An arginine on a loop of the target, a GntR family transcriptional regulator from Micrococcales, offers a binder both a long, charged side chain and an accessible backbone. Nearby lie a glutamate, a hydrophobic patch and the target's N-terminal tail. The binder is a nanobody of 124 residues, numbered sequentially along its chain, as is the target. All structures here are computed, and every change in binding is a prediction rather than a measurement.

The target sequence is: MSTQISVDLEAATAPYEQIRSQIAALINLGELAPGNRLPTVRALATDLGVAAGTVARAYKELEAEGLISSRRRAGTVVSERPGSADT

The starting nanobody is: QVQLQESGGGLEQAGDSLRLSCAASGLTLILYGMGWFRQAPGKEREFVAYIDNVDGSTYYTNSVKGRFTISRDNAKNTVYLQMNSLKPEDTAVYYCARHKGRYDPTYPSGYDYWGQGTQVTVSS

The two are predicted to dock like this:
């Protein structure tokens, strides 16, 4: 089941962790496939109503987990699965 | 319940304008590109317009360039198609769809969720 991504500023969970966990869940469920491009940090921050640094931290943590990566000219993309080969 | 729902279709005269809306419920749009397709009776579904999720870049089929504008309002979880200078050839059921990513956005197979469609009819 697909879920909507959102940030609840009144929740106990920090906004960056809310963003990180929701994107991670979409990746793990296959809703965001390897090679999919994510919004720019600025674009997503504007869309969610949070500071750019909040999104940047979420992206940094997702990259540290190996779920996304920065690509030259392609921006931020969902990573290929560990050990997988293209078709 | 997860769905895309189009609205705003109707009967118009040639030269008129019409704005279609595509609202999502239970479905994330802001991380995905979105497209509009249309299907006239007896024809295959054809690409109309696309807006990406990265920076909002847009792409249109040639027959609608300069007349149609795709846009999105993420606060309302909604995508729009502004249709100006309507022609009888624009008569079709219009569908919005969520792009899977990586795939050519002009092909229907690149999309994972589809709306039910809204009828647009343009008379001479």
């Amino acid at each position: 089941m697909s879920t909507q991504i959102s940030v609840d500023l009144e929740a106990a969970t920090a906004p960056y962790e809310q963003i990180r966990s929701q994107i991670a869940a979409l990746i793990n469920l296959g809703e965001l496939a390897p090679g999919n491009r994510l919004p720019t940090v600025r674009a997503l921050a504007t869309d969610l109503g949070v500071a750019a640094g909040t999104v940047a931290r979420a992206y940094k943590e997702l990259e540290a987990e190996g779920l996304i990566s920065s690509r030259r000219r392609a921006g931020t993309v969902v990573s290929e699965r560990p050990g997988s080969a293209d078709t | 319940q997860v769905q895309l729902q189009e609205s705003g279709g109707g009967l118009e005269q040639a030269g008129d304008s019409l704005r279609l809306s595509c609202a999502a419920s239970g479905l994330t749009l802001i991380l995905y590109g979105m497209g509009w397709f249309r299907q006239a009776p007896g024809k295959e579904r054809e690409f109309v317009a696309y807006i990406d999720n990265v920076d909002g870049s847009t792409y249109y089929t040639n027959s609608v360039k300069g007349r149609f504008t795709i846009s999105r309002d993420n606060a309302k979880n909604t995508v729009y198609l502004q249709m100006n200078s309507l022609k009888p050839e624009d008569t079709a059921v219009y569908y919005c769809a969520r792009h899977k990513g990586r795939y050519d956005p002009t092909y229907p197979s690149g999309y994972d969720y589809w709306g039910q469609g809204t009828q647009v009819t343009v008379s001479s």

In the starting model, CDR1 lies against the target's tail and hydrophobic patch, CDR2 meets the arginine, Arg37, and CDR3 reaches the target's Glu31 and the loop beyond it. All mutations are in the binder. Each mutant is built on and compared with the incumbent, the best design so far.

The first mutant, Asn53Asp+Val54Tyr, alters CDR2, where Asn53 hydrogen-bonds to the backbone of the target's Arg37, and Val54 packs against that arginine and forms a backbone hydrogen bond with the target's Thr40. It is predicted to bind far worse, and no reliable pose emerges. Aspartate lacks asparagine's hydrogen-bond donor and tyrosine is much bulkier than valine, so either could be responsible.

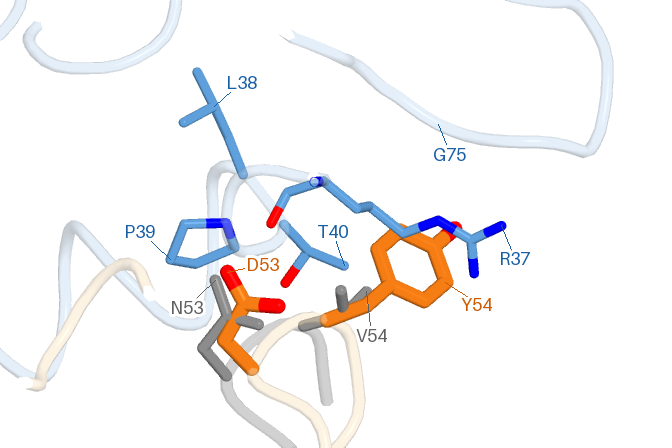
Asn53Asp+Val54Tyr beside the target's Arg37, Pro39 and Thr40, with old side chains in gray, new ones in orange and target residues in blue. The close-ups each come from a single predicted structure, whose polar contacts are dashed; the description keeps to bonds found in a majority of the models.

Leu31Val shortens a CDR1 side chain that rests on the target's Ile5, Leu32 and Pro39. Computed binding goes down. Valine touches the same three residues, but with one carbon fewer it probably fills the space between them less well.

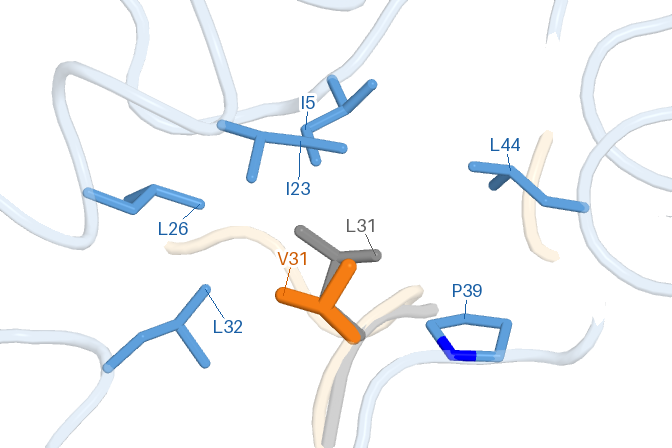
Leu31Val among the target's Ile5, Leu32 and Pro39.

Gly101Ala adds a methyl group in CDR3, where the glycine only grazes the target's Asn36. The predicted effect is negative, and the complex can no longer be modelled with confidence. So faint a contact explains little, but the loop may need a backbone conformation that only glycine adopts easily.

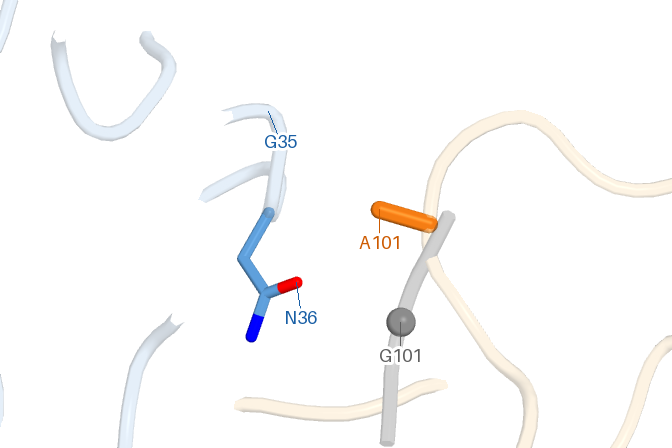
Gly101Ala near the target's Gly35 and Asn36.

Arg98Gln neutralizes the CDR3 residue that forms a salt bridge with the target's Glu31. This mutant is predicted to bind better and becomes the incumbent. The glutamine hydrogen-bonds to the target's Thr3, and the binder's Val2 and Gly26 gain contacts with the first three residues of the tail. Meanwhile the binder's Ile30 loses the target's Ile5 and Leu48, and its Leu31 loses the target's Leu32. In this background, a closer hold on the tail appears to outweigh the losses.

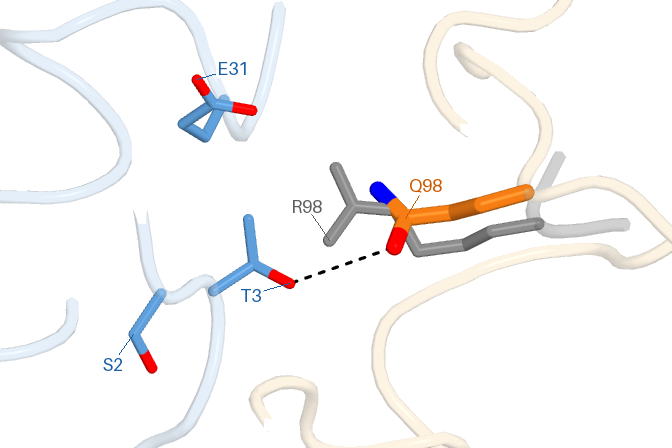
Arg98Gln with the target's Ser2, Thr3 and Glu31.

Tyr32Ile+Asn53Val makes two polar residues aliphatic. Tyr32, in CDR1, packs against the target's Thr3 and Leu32 and hydrogen-bonds to the backbone of its Glu31, while Asn53 bonds to the backbone of the target's Arg37. Predicted affinity is much lower, with no dependable pose. Neither new side chain can form a hydrogen bond, a plausible cause, though their separate costs are unknown.

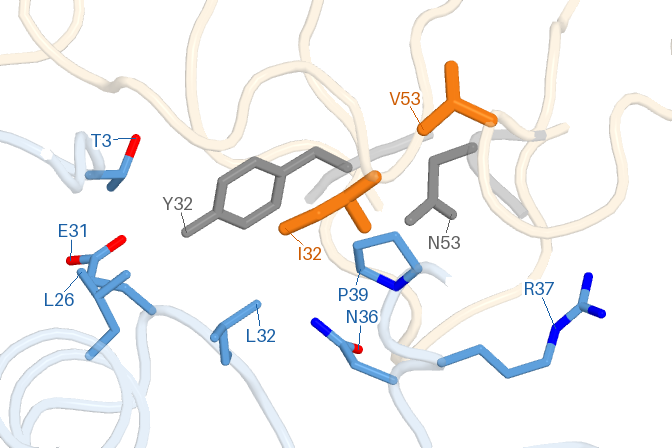
Tyr32Ile+Asn53Val laid onto the earlier design's pose, with the target's Glu31, Leu32 and Arg37.

Leu31Phe enlarges the residue that now touches the target's Ile5 and Pro39. The mutation is computed to be strongly unfavorable. The ring keeps both partners and also reaches the target's Ile23, Leu26, Leu32 and Leu38, but the pose shifts. The binder's Val2 and Gly26 lose their hold on the tail, while its Leu27 and Thr28 gain contacts with the target's Thr3. The extra packing seems to come at the cost of displacing the binder. Taken with the valine result, this suggests that the patch suits a side chain of leucine's size.

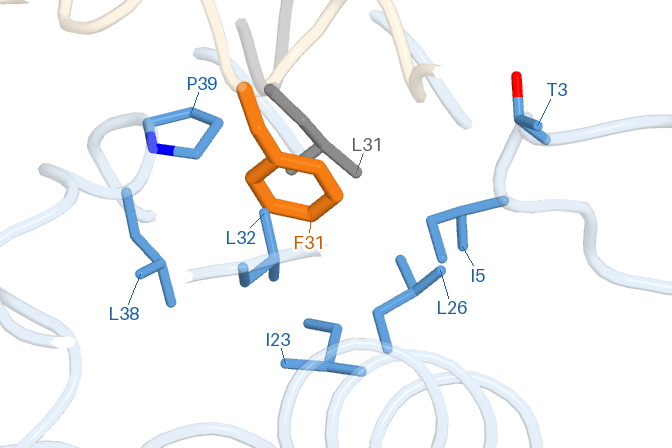
Leu31Phe amid the target's Ile5, Ile23, Leu26, Leu32, Leu38 and Pro39.

Asn53Ser puts a smaller polar group in place of the amide that bonds to the backbone of the target's Arg37. The mutant is predicted to bind worse. Serine makes only glancing contact with the arginine and may be a poorer fit to this stretch of backbone.

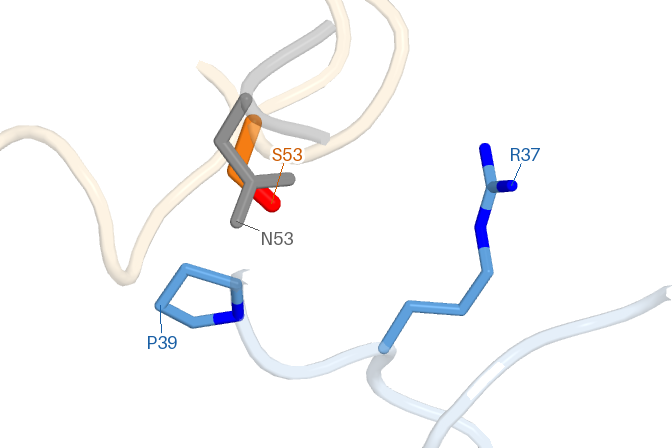
Asn53Ser next to the target's Arg37 and Pro39.

Ile30Leu+Lys100Gln changes both CDR1 and CDR3. Ile30 packs against the target's Pro39, Ala43 and Asp47, whereas Lys100 just brushes its Gly30 and Asn36. Computed binding falls sharply, and the binder's placement becomes uncertain. Moving the isoleucine's branch could spoil its fit, but the lost lysine charge may also matter.

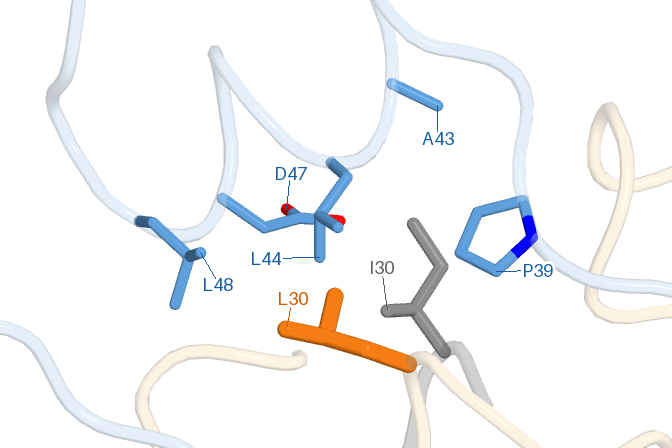
Ile30Leu near the target's Pro39, Ala43, Leu44 and Asp47.

Tyr32Leu replaces the ring that lies on the target's Thr3 and Leu32 and bonds to its Glu31 backbone. The predicted effect is strongly negative, and no convincing pose is found. Leucine offers neither a flat face nor a hydroxyl, so hydrophobicity alone seems insufficient here.

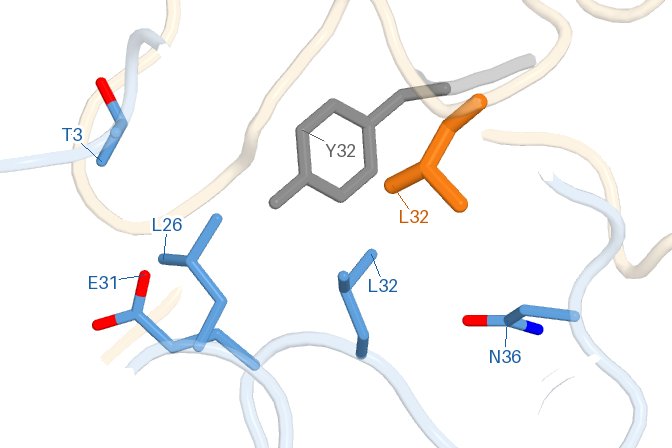
Tyr32Leu with the target's Thr3, Glu31 and Leu32.

Thr28Ala trims a CDR1 residue that pairs backbone to backbone with the target's Thr3, hydrogen-bonds to the backbone of its Ile5 and packs on that isoleucine. The mutant is predicted to bind much worse and has no well-defined pose. Alanine could still make the backbone pairing, so the threonine's hydroxyl and methyl are probably what secure the tail.

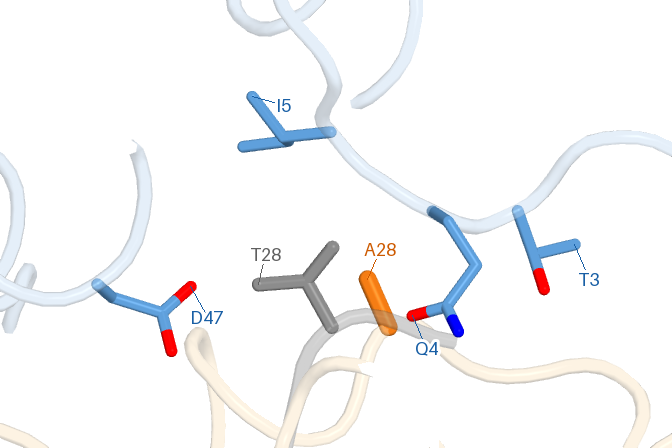
Thr28Ala alongside the target's Thr3, Gln4 and Ile5.

Tyr32Ser keeps a hydroxyl but removes the ring, at the position that contacts the target's Thr3, Glu31 and Leu32. Predicted affinity is far lower, and the model gives no trustworthy placement. A hydroxyl so close to the binder's main chain presumably cannot reach the Glu31 backbone, and little remains to pack.

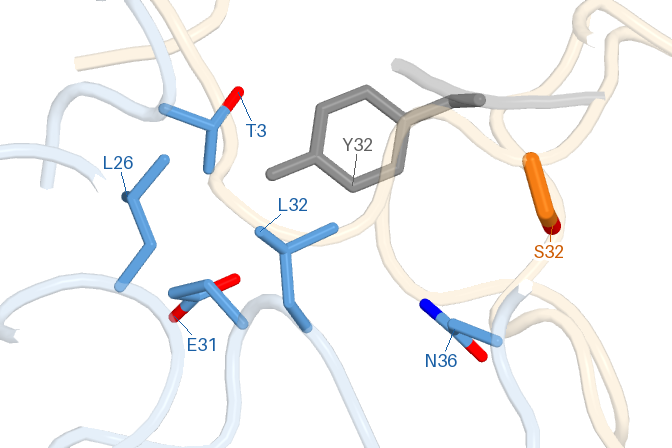
Tyr32Ser laid onto the earlier design's pose, near the target's Thr3, Glu31 and Leu32.

Tyr32Arg exchanges the same tyrosine, with its bond to the target's Glu31 backbone, for a long, positively charged side chain. This is computed to be highly unfavorable, again without a reliable pose. The nearby glutamate does not compensate. All the substitutions tried here are consistent with a need for a rigid ring that both packs and positions a hydrogen-bond donor.

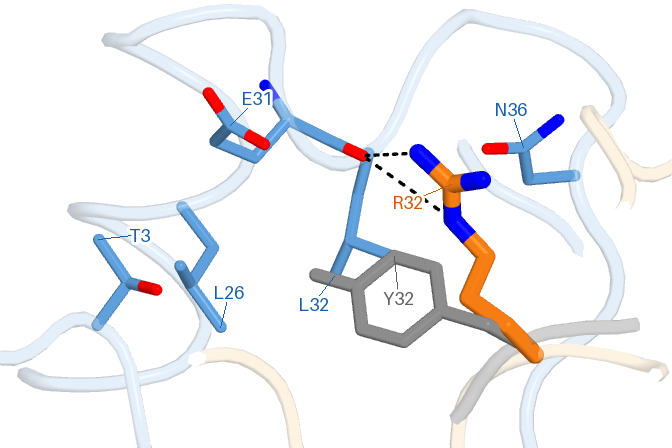
Tyr32Arg beside the target's Glu31, Leu32 and Asn36.

Asp55Gly removes a CDR2 carboxylate that lightly touches the target's Arg37. Computed binding goes down, and the glycine makes no consistent contact. The aspartate may attract the arginine without a formal salt bridge, or glycine may leave the loop too flexible.

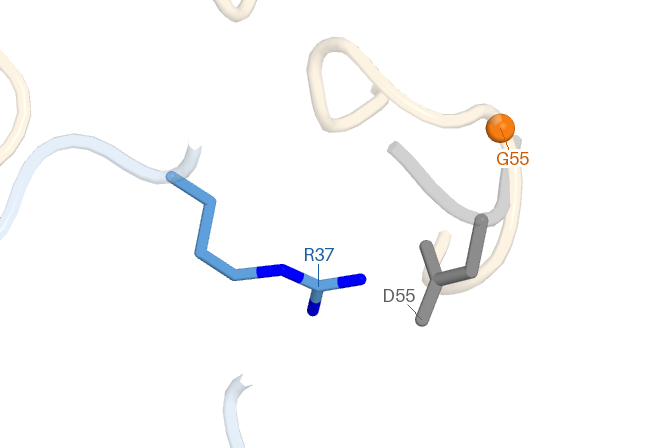
Asp55Gly and the target's Arg37.

Leu27Met+Gly33Ala alters both ends of the contacting stretch of CDR1. Leu27 packs against the target's Thr3, and Gly33 has no persistent partner. The predicted effect is positive, and both mutations join Gln98 in the new incumbent. Methionine still packs on Thr3 and alanine stays clear of the target, so the contacts do not explain the gain. Methionine might adapt better to the tail, or alanine might steady the loop, but neither is tested alone.

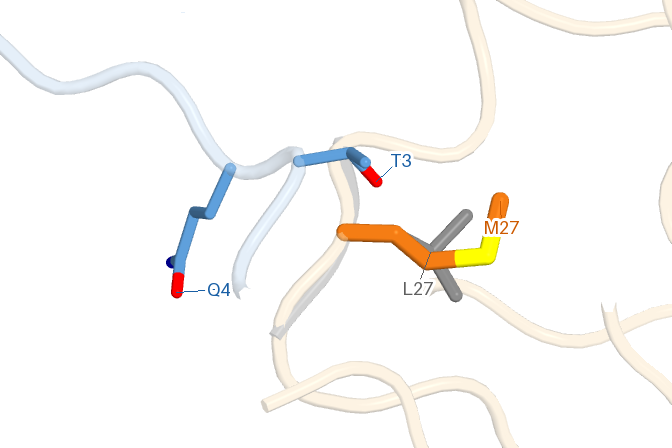
Leu27Met by the target's Thr3 and Gln4.

Ile30Lys introduces a charge where the isoleucine packs against the target's Pro39, Ala43 and Asp47. Predicted affinity drops steeply, and no pose is assigned with confidence. Although lysine could in principle pair with the aspartate, the surroundings are largely nonpolar and probably favor a compact hydrophobic side chain.

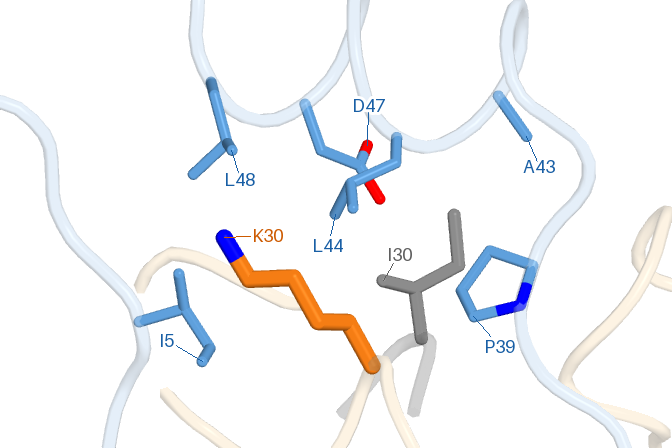
Ile30Lys facing the target's Pro39, Ala43, Leu44 and Asp47.

Gln98Arg restores the original residue in place of a glutamine that by now scarcely meets the target's Thr3. The mutant is predicted to bind better and becomes the incumbent, retaining Met27 and Ala33. The salt bridge with the target's Glu31 returns, and the binder's Ile30 and Leu31 gain packing on the target's Leu44 and Leu32, respectively. The binder's Val2 and Met27 stop packing on the target's Thr3, though its Gly26 gains a hydrogen bond there. The preference at position 98 thus appears to depend on the background: once glutamine has lost its bond to the tail, the salt bridge may be worth more.

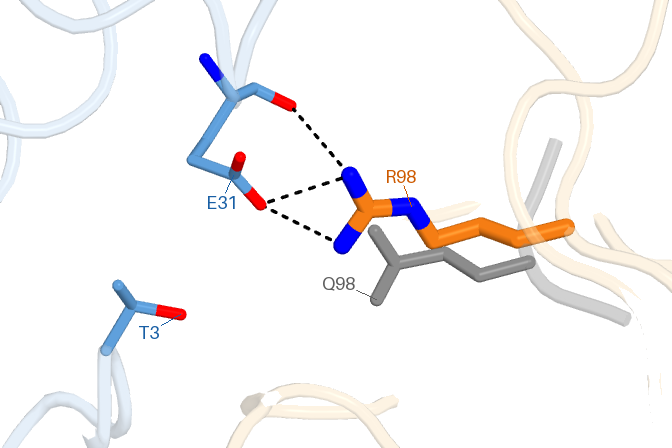
Gln98Arg with the target's Thr3 and Glu31.

Asn53Ser is tried again in this background, where the asparagine still bonds to the backbone of the target's Arg37. The mutation is computed to be strongly unfavorable. This time serine keeps a hydrogen bond to that backbone, so the contacts do not account for the loss. Both serine results suggest that the size and geometry of the amide matter beyond the mere presence of a bond.

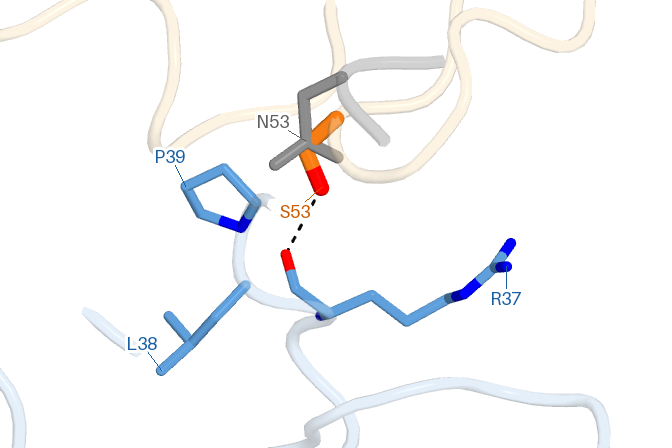
Asn53Ser near the target's Arg37, Leu38 and Pro39.

The best design is therefore the one obtained with Gln98Arg. It differs from the start only by Leu27Met+Gly33Ala, yet it is predicted to bind far better, and its interface is modelled with confidence.

Its sequence is: QVQLQESGGGLEQAGDSLRLSCAASGMTLILYAMGWFRQAPGKEREFVAYIDNVDGSTYYTNSVKGRFTISRDNAKNTVYLQMNSLKPEDTAVYYCARHKGRYDPTYPSGYDYWGQGTQVTVSS

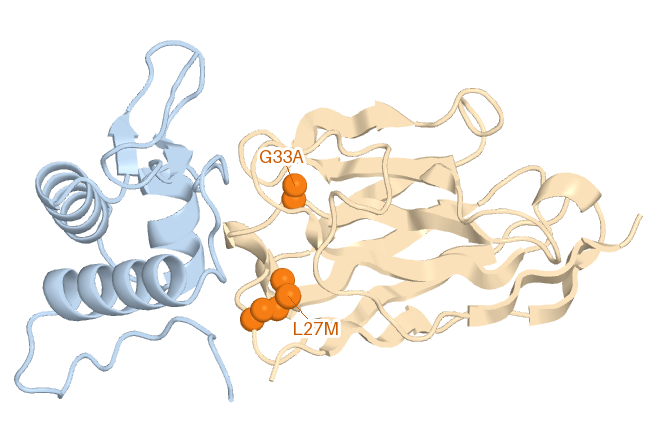
The final complex, with the target in pale blue, the binder in pale orange and the side chains that differ from the start as orange spheres.

Against this target, the predictions favor an interface carried largely by CDR1. They call for threonine at binder position 28 to hold the tail, compact hydrophobic isoleucine and leucine at 30 and 31 to cover the patch around the target's Pro39, and tyrosine at 32 to pack on the target's Leu32 while bonding to its Glu31 backbone. Methionine at 27 and alanine at 33 are favored as a pair, and in their presence arginine at 98 is preferred, bridging to the target's Glu31. Around the target's Arg37, the predictions favor the binder's Asn53 and Asp55, with Gly101 beside the target's Asn36. The final model also has salt bridges from the binder's Asp52 to the target's Arg37 and from its Arg102 to the target's Glu80, although neither is tested by mutation. The changes to avoid, on these predictions, are a charge at 30, a smaller or bulkier residue at 31, loss of the hydroxyl-bearing side chains at 28 and 32, loss of the amide at 53 or the carboxylate at 55, and even a methyl group at 101.